The target is a helix-turn-helix-domain containing protein.

Target sequence: MPSLYEISIPVFTKKLKSLSKIMEKGAAHEAVSNDQLVNTRLIADMENFTFQIQKVTDAARFVAERLGKITPIEYENNEKTYEELQERVKKTIEILESVKESDFGSEEDDLSFTVKGYFLKHTGKSFILEWITPNFYFHLVTAYALLRKEGVNIGKRDFLF

Starting minibinder: QTLEERVAAKRREYRRLARFVESIARQLAYAKKNAKKMARSGDYSEQEVQDEANAVQEMEEYYKSMVAEFKRVKKELAELEALAA

Predicted structure:
């Protein structure tokens, strides 16, 4: 059976590296400005690209903090530019790469927390499988889809590899 | 189950609960700070502020129950260790 570490830290690290490369292609795409990219939304009442990057990096960071024993780092969520978002992604990759497997928590750990008016009871297992992983991919896929909607030349291979 | 095995099992339970208390205490502190920021910000409805406060209260009650369980296990361990001495 793969460990909680194996199904989270290296997987999320790989996917954030893919995201960083996808974002590089976005910055290189001459038909759409970086200002357009940071502000784009799928629909008017959905949160923009900036929000998706903030949330996908938060999801990964919370694993490092809650299960990887990394000292909490407070992101200010004040990015104004595409380059600042790329810096956030790269910083989050560095944080994940600093997690030692030997420090990683267990399936039975109590990782209960509050969010948006709910108290959620979680173990290390349910935190990863039921909360973090779906949340991470929701924002990752949304970020990918926003760039593709704007005409950035990316496809499923960029997402998977 | 030997007395030695009972002591070992209780020590594992004690250490597990110690980790849980520490983890929940840190998260409760963060949750309280966040709820205060929400209440001061003006970006949230009165209902949203109240819902967050209620969630923090539920977590605090959970924390207190876990501390109580930890104290009970600590006492039981001390009693077992005394018997094994």
């Amino acid at each position: 059976m793969p460990s909680l570490y194996e199904i989270s830290i290296p997987v999320f690290t790989k996917k954030l590296k893919s995201l960083s490369k996808i974002m590089e292609k976005g910055a290189a795409h001459e038909a759409v400005s970086n200002d357009q990219l940071v502000n784009t939304r799928l629909i008017a009442d959905m949160e923009n690209f900036t929000f998706q990057i903030q949330k996908v990096t938060d999801a990964a960071r919370f694993v490092a903090e809650r299960l990887g024993k990394i000292t909490p780092i407070e992101y200010e969520n004040n990015e104004k530019t595409y380059e600042e978002l790329q810096e956030r992604v790269k910083k989050t990759i560095e944080i994940l790469e600093s997690v030692k497997e030997s420090d990683f928590g267990s399936e039975e750990d109590d990782l209960s927390f509050t969010v948006k008016g709910y108290f959620l009871k979680h173990t290390g297992k349910s935190f990863i499988l039921e909360w973090i992983t779906p949340n991470f991919y929701f924002h990752l896929v949304t970020a990918y889809a926003l760039l593709r909607k704007e005409g950035v030349n990316i496809g499923k291979r960029d997402f998977l590899f | 189950q030997t007395l030695e095995e009972r002591v070992a099992a209780k020590r594992r339970e004690y250490r597990r609960l110690a980790r849980f208390v520490e983890s929940i205490a840190r998260q409760l502190a963060y949750a309280k700070k966040n709820a205060k920021k929400m209440a001061r910000s003006g970006d949230y409805s009165e209902q949203e502020v109240q819902d967050e406060a209620n969630a923090v209260q539920e977590m605090e009650e959970y924390y207190k129950s876990m501390v109580a369980e930890f104290k009970r296990v600590k006492k039981e361990l001390a009693e077992l260790e005394a018997l094994a001495a």

All structures and binding outcomes here are computational predictions, and none has been measured.

What does Q1M/Y62F do to the starting binder? The predicted effect is strongly negative. Binder Q1 has no stable contact, while Y62, on helix 2, hydrogen-bonds to target D110 and lies against F119 and K121. Phenylalanine lacks the hydroxyl for that bond, but the variant cannot be placed reliably, so the cause is uncertain. The start remains the working design.

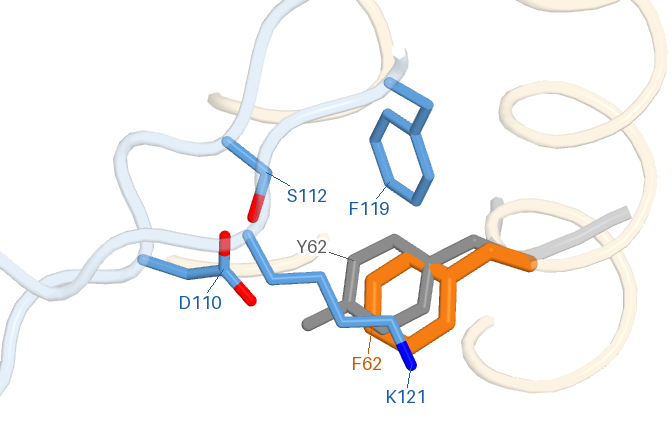
Y62F overlaid on the earlier pose, with the old side chain gray, the new one orange and target D110, F119 and K121 blue. Only one of the repeated predictions is pictured each time, with dashes for its possible hydrogen bonds; some don't hold up in repeat predictions, and the text doesn't count them.

How does Y62F fare as part of I24G/Y30R/Y62F? Its predicted effect in this company is strongly negative, and the set is dropped. On helix 1, glycine removes the side chain resting on target D110 and S112, while binder Y30 has no steady partner to lose. No dependable complex emerges, and neither trial isolates Y62F.

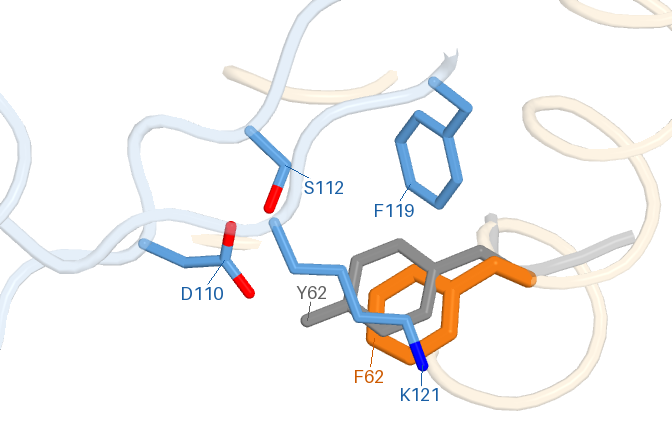
Y62F overlaid on the earlier pose, near target D110, S112, F119 and K121.

What about I24G/K33Y/E58R? The predicted effect is positive, and this becomes the working design. Binder G24 only grazes target D110, but Y33 hydrogen-bonds to target E74, where the lysine made no lasting contact. Binder position 58 trades packing against target F119 for a hydrogen bond to the G117 backbone. The new bonds may outweigh the lost packing, though the mutations share the credit.

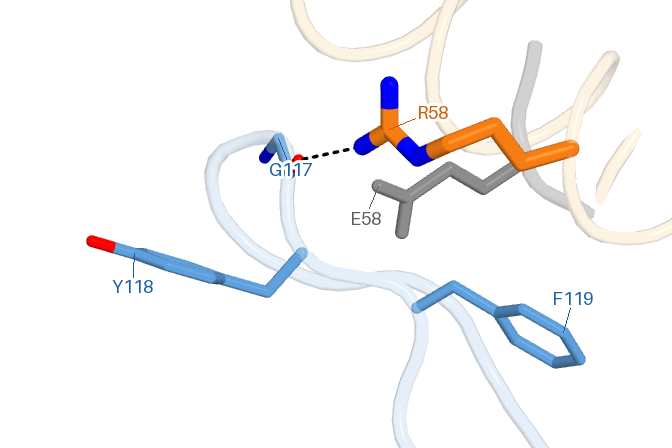
E58R beside target G117, Y118 and F119.

Where does Y33L/A55R lead? To a strongly negative predicted effect, so neither mutation stays. Leucine cannot keep the hydrogen bond to target E74. Binder A55, on helix 2, nestles against target T114, G117 and Y118, where arginine may be too large. With no reliable placement, both explanations are inferences.

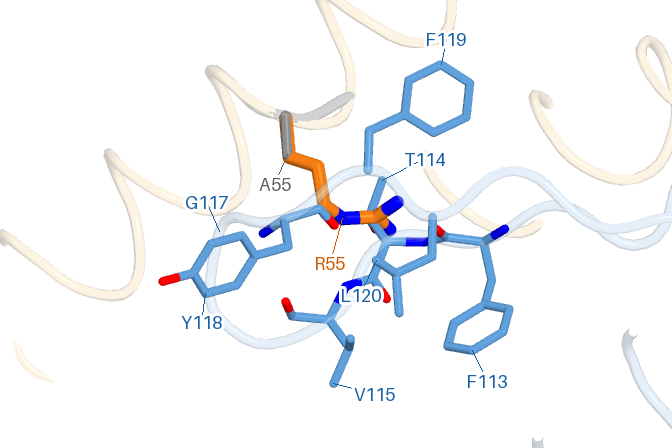
A55R overlaid on the earlier pose, among target T114, G117 and Y118.

How does the binder respond to R19Y/R58M? The predicted effect is negative, and both arginines stay. Binder R19 only brushes target E108 here, whereas tyrosine hydrogen-bonds to target S106 and D109 and packs against E108 and D109. However, binder M58 gives up the bond to target G117, and binder Q27 loses one to the target's D110 backbone. These losses may exceed what tyrosine adds.

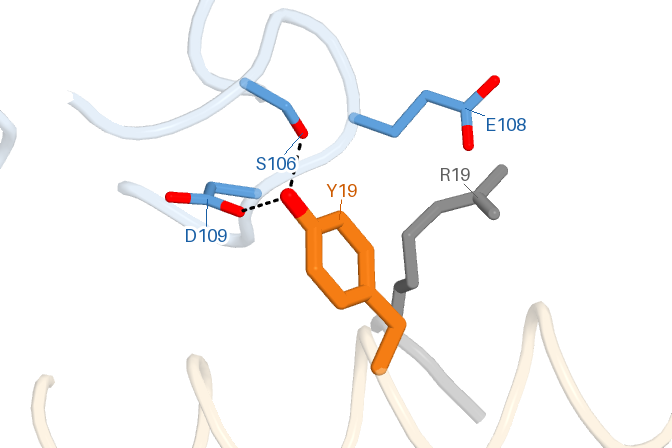
R19Y beside target S106, E108 and D109.

What happens with Y30F/A55S? The pair has a strongly negative predicted effect and is discarded. In the working design, binder Y30 rests on target R66 and P72 and hydrogen-bonds to the E65 backbone. Phenylalanine removes the bonding hydroxyl, while serine adds one at the closely packed position 55. Either could hurt, but the modelled complex is too uncertain to tell.

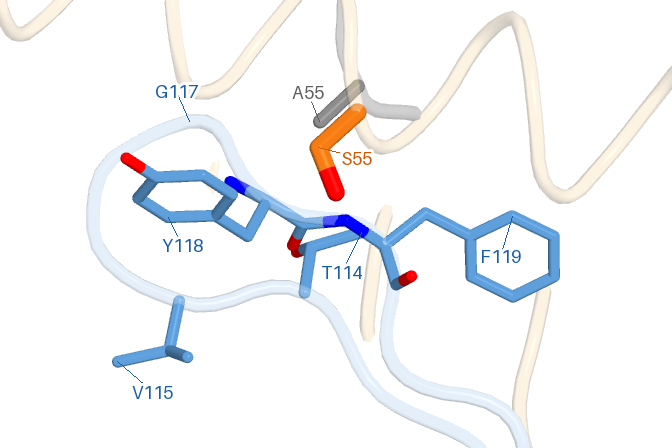
A55S overlaid on the earlier pose, near target T114, G117 and Y118.

Does R26W/D51Y help or hurt? The predicted effect is negative, so the working design stands. Binder R26 packs against target K69 despite their like charges, while tryptophan only skims target R66. Binder position 51 hardly reaches target G117 with either side chain. Lost packing may matter more than relieved repulsion.

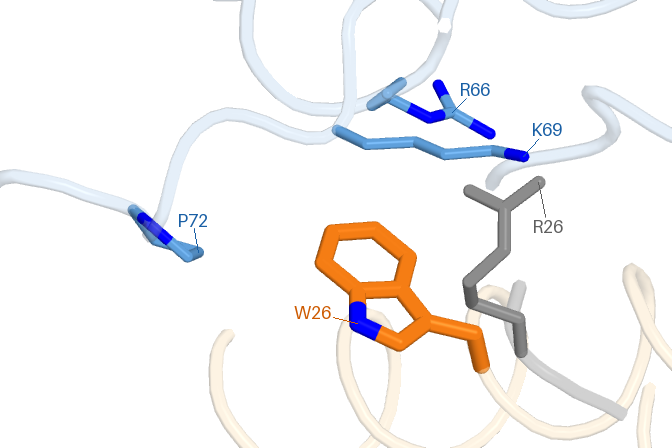
R26W beside target R66, K69 and P72.

What comes of G24N/Q27N/A55L? A strongly negative predicted effect, and nothing is kept. Binder Q27 hydrogen-bonds to target R66 and the D110 backbone and lies against D110 and L111. The mutations shorten that side chain and add bulk facing target D110 and T114. No trustworthy complex results, though crowding is plausible, since each larger replacement for binder A55 has accompanied a steep decline.

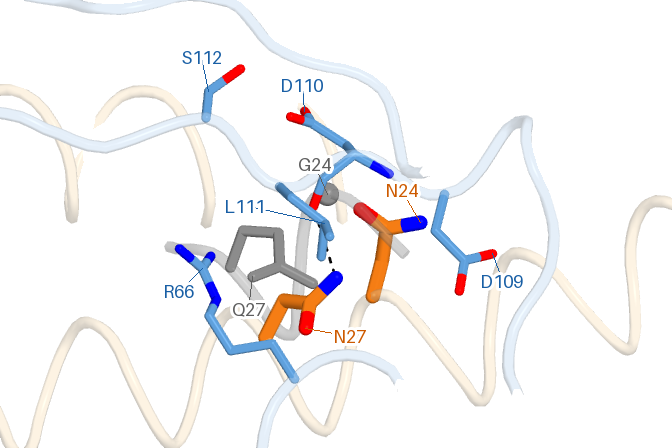
Q27N and G24N near target R66, D110, L111 and S112.

And Y30K/E52P/M59I? Here the predicted effect is strongly negative, and the set is rejected. Lysine removes the binder ring that covers target R66 and P72. Binder E52 hydrogen-bonds to target T114 and the K116 and G117 backbones; proline cannot do likewise and may bend helix 2. Branched isoleucine may fit target S112, T114 and F119 less easily than flexible methionine. Without a credible placement, these remain possibilities.

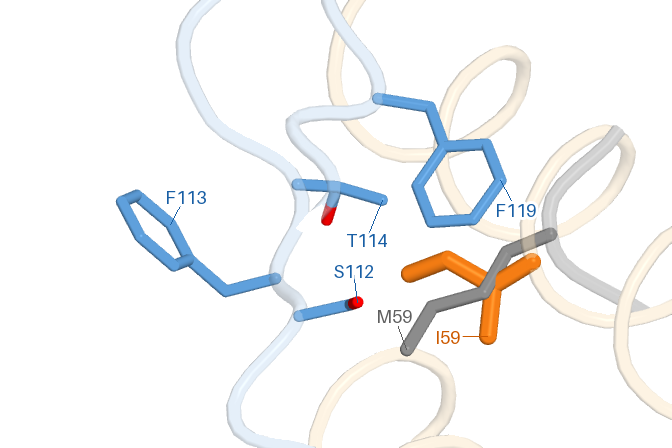
M59I overlaid on the earlier pose, against target S112, T114 and F119.

Which way does F20R/Y62F go? Its predicted effect is positive, and both mutations join the working design. Binder F20 lay against target D110, whereas R20 hydrogen-bonds to the target's E108 backbone, bringing positive charge to an acidic loop. Binder F62 preserves the packing on target F119 and K121. Binder Y62 had already lost its bond to target D110, which may explain why removing the hydroxyl is tolerated now, although R20 could also be compensating.

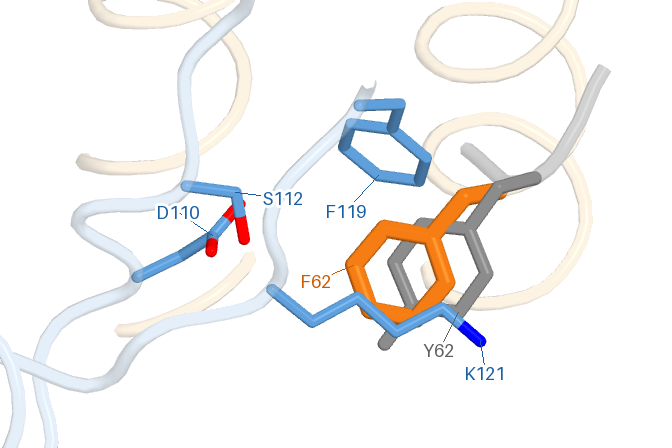
Y62F beside target D110, S112, F119 and K121.

What does R16I/Q27M bring? The predicted effect is positive, and the pair is carried forward. Isoleucine loosens the contact of binder position 16 with target E108. Binder Q27 had been left touching just target L111, and methionine spans both L111 and the target's R66, suggesting that a long nonpolar chain suits this spot. Binder R20 also settles against target D109 and D110. Neither mutation is tested alone.

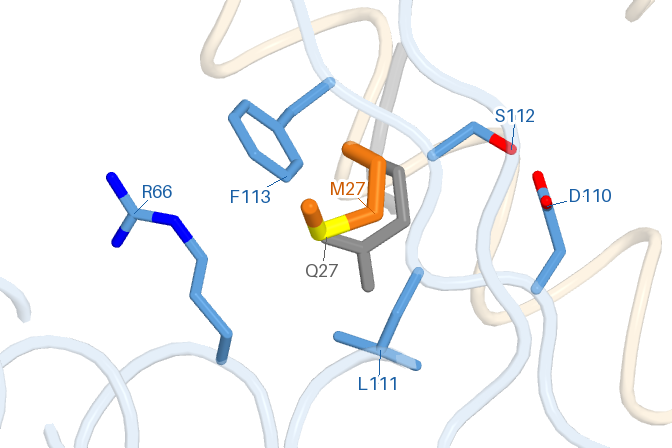
Q27M near target R66, D110 and L111.

How does A8K/M27N/M66L compare? The predicted effect is negative, so both methionines remain. Binder position 8 makes no stable contact either way. Binder N27 gains hydrogen bonds to target R66 and D110 but leaves L111, and binder L66 loses methionine's contact with target D110. The added polar bonds apparently do not repay the lost packing.

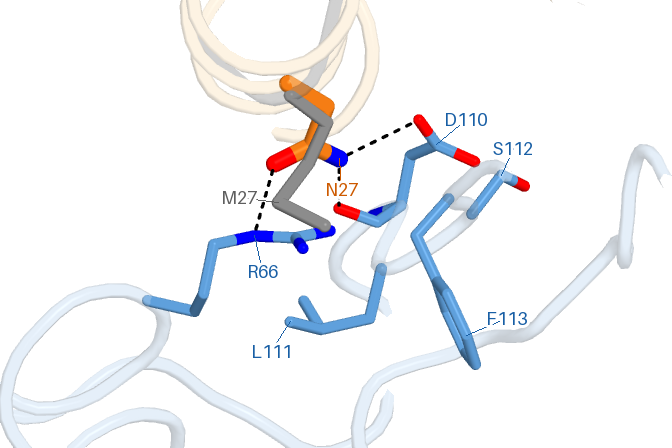
M27N near target R66, D110 and L111.

What if the mutations are S23K/Y33N? The predicted effect is strongly negative, and neither is adopted. Small binder S23 sits against target D109 and bonds to the D110 backbone, so lysine may not fit despite its complementary charge. Asparagine may fall short of target E74, which binder Y33 both touches and hydrogen-bonds. The variant's placement is too doubtful to check either idea.

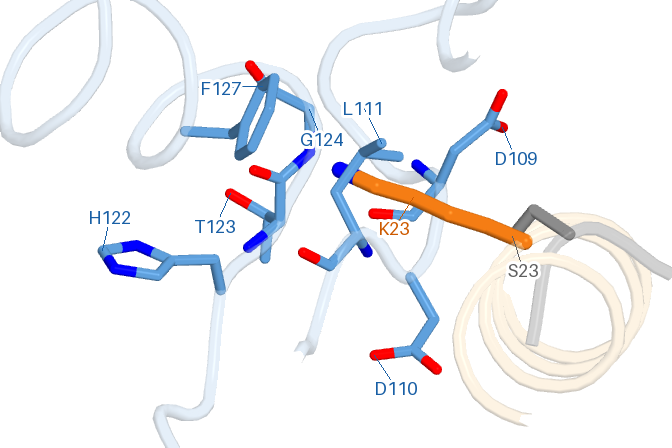
S23K overlaid on the earlier pose, near target D109, D110 and L111.

How does Y30I/K37P/M59L turn out? Its predicted effect is negative, leaving the working design unchanged. Binder I30 keeps target P72 but loses R66. Proline removes the salt bridge from binder K37 to target E74 and may disturb helix 1. Binder L59 still meets target T114 and F119, exchanging F113 for S112, so it may be the mildest change.

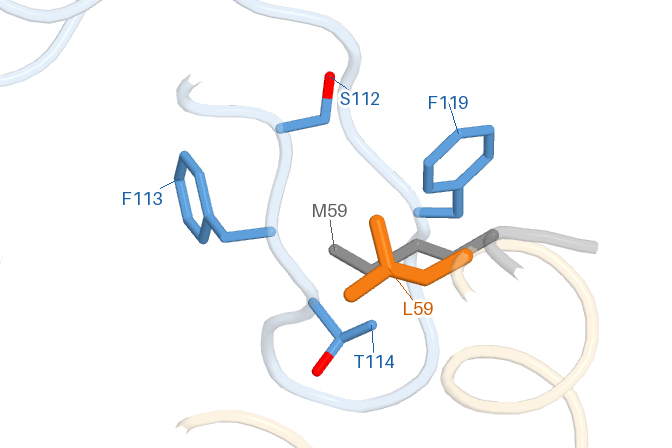
M59L against target S112, F113, T114 and F119.

What follows from R19K/F62L? The predicted effect is strongly negative, and the pair is set aside. Binder R19 now hydrogen-bonds to target S106 and forms a salt bridge with D109. Lysine keeps the charge but lacks arginine's broad bonding group, and leucine lacks the ring that binder F62 lays on target F119 and K121. Shape may matter at both sites, though no reliable complex shows it.

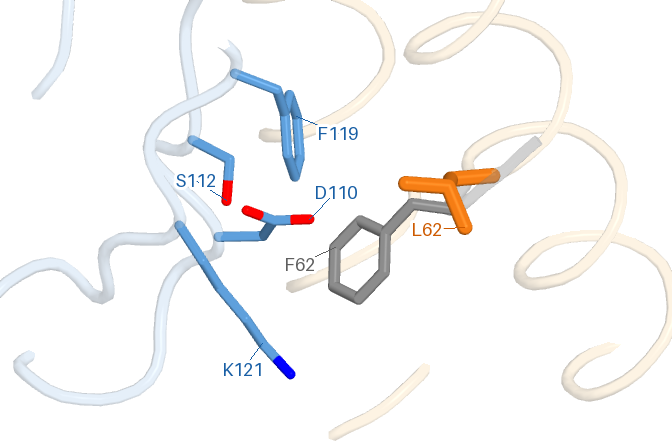
F62L overlaid on the earlier pose, near target F119 and K121.

The best design overall carries R16I/F20R/I24G/Q27M/K33Y/E58R/Y62F, with a confidently modelled interface and a strongly positive predicted effect relative to the start.

Final sequence: QTLEERVAAKRREYRILARRVESGARMLAYAKYNAKKMARSGDYSEQEVQDEANAVQRMEEFYKSMVAEFKRVKKELAELEALAA

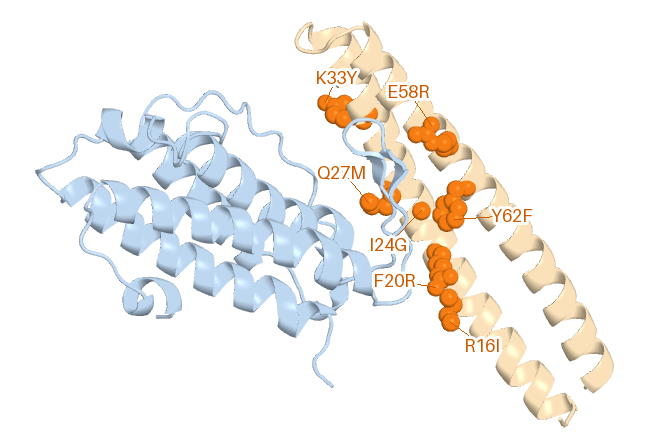
The final complex, with the target pale blue, the binder pale orange and side chains that differ from the start as orange spheres.

The predictions favor a binder whose first helix meets the target's acidic E108–D110 loop with arginines at 19 and 20 and a small hydrogen-bonding serine at 23. Further along, they favor methionine at 27 and tyrosine at 30 to cover target R66, L111 and P72, then tyrosine at 33 and lysine at 37 to engage target E74.

On the second helix, they favor glutamate at 52 and arginine at 58 for bonding to the target backbone around G117, with a small alanine at 55. Methionine at 59 and an aromatic ring at 62 supply nonpolar packing around target F119, and methionine at 66 reaches target D110.

The predictions argue against enlarging binder positions 23 or 55, putting proline in the helices, shortening the packing side chains, or assuming that lysine can replace arginine. Because every trial combines mutations, each of these preferences is an inference.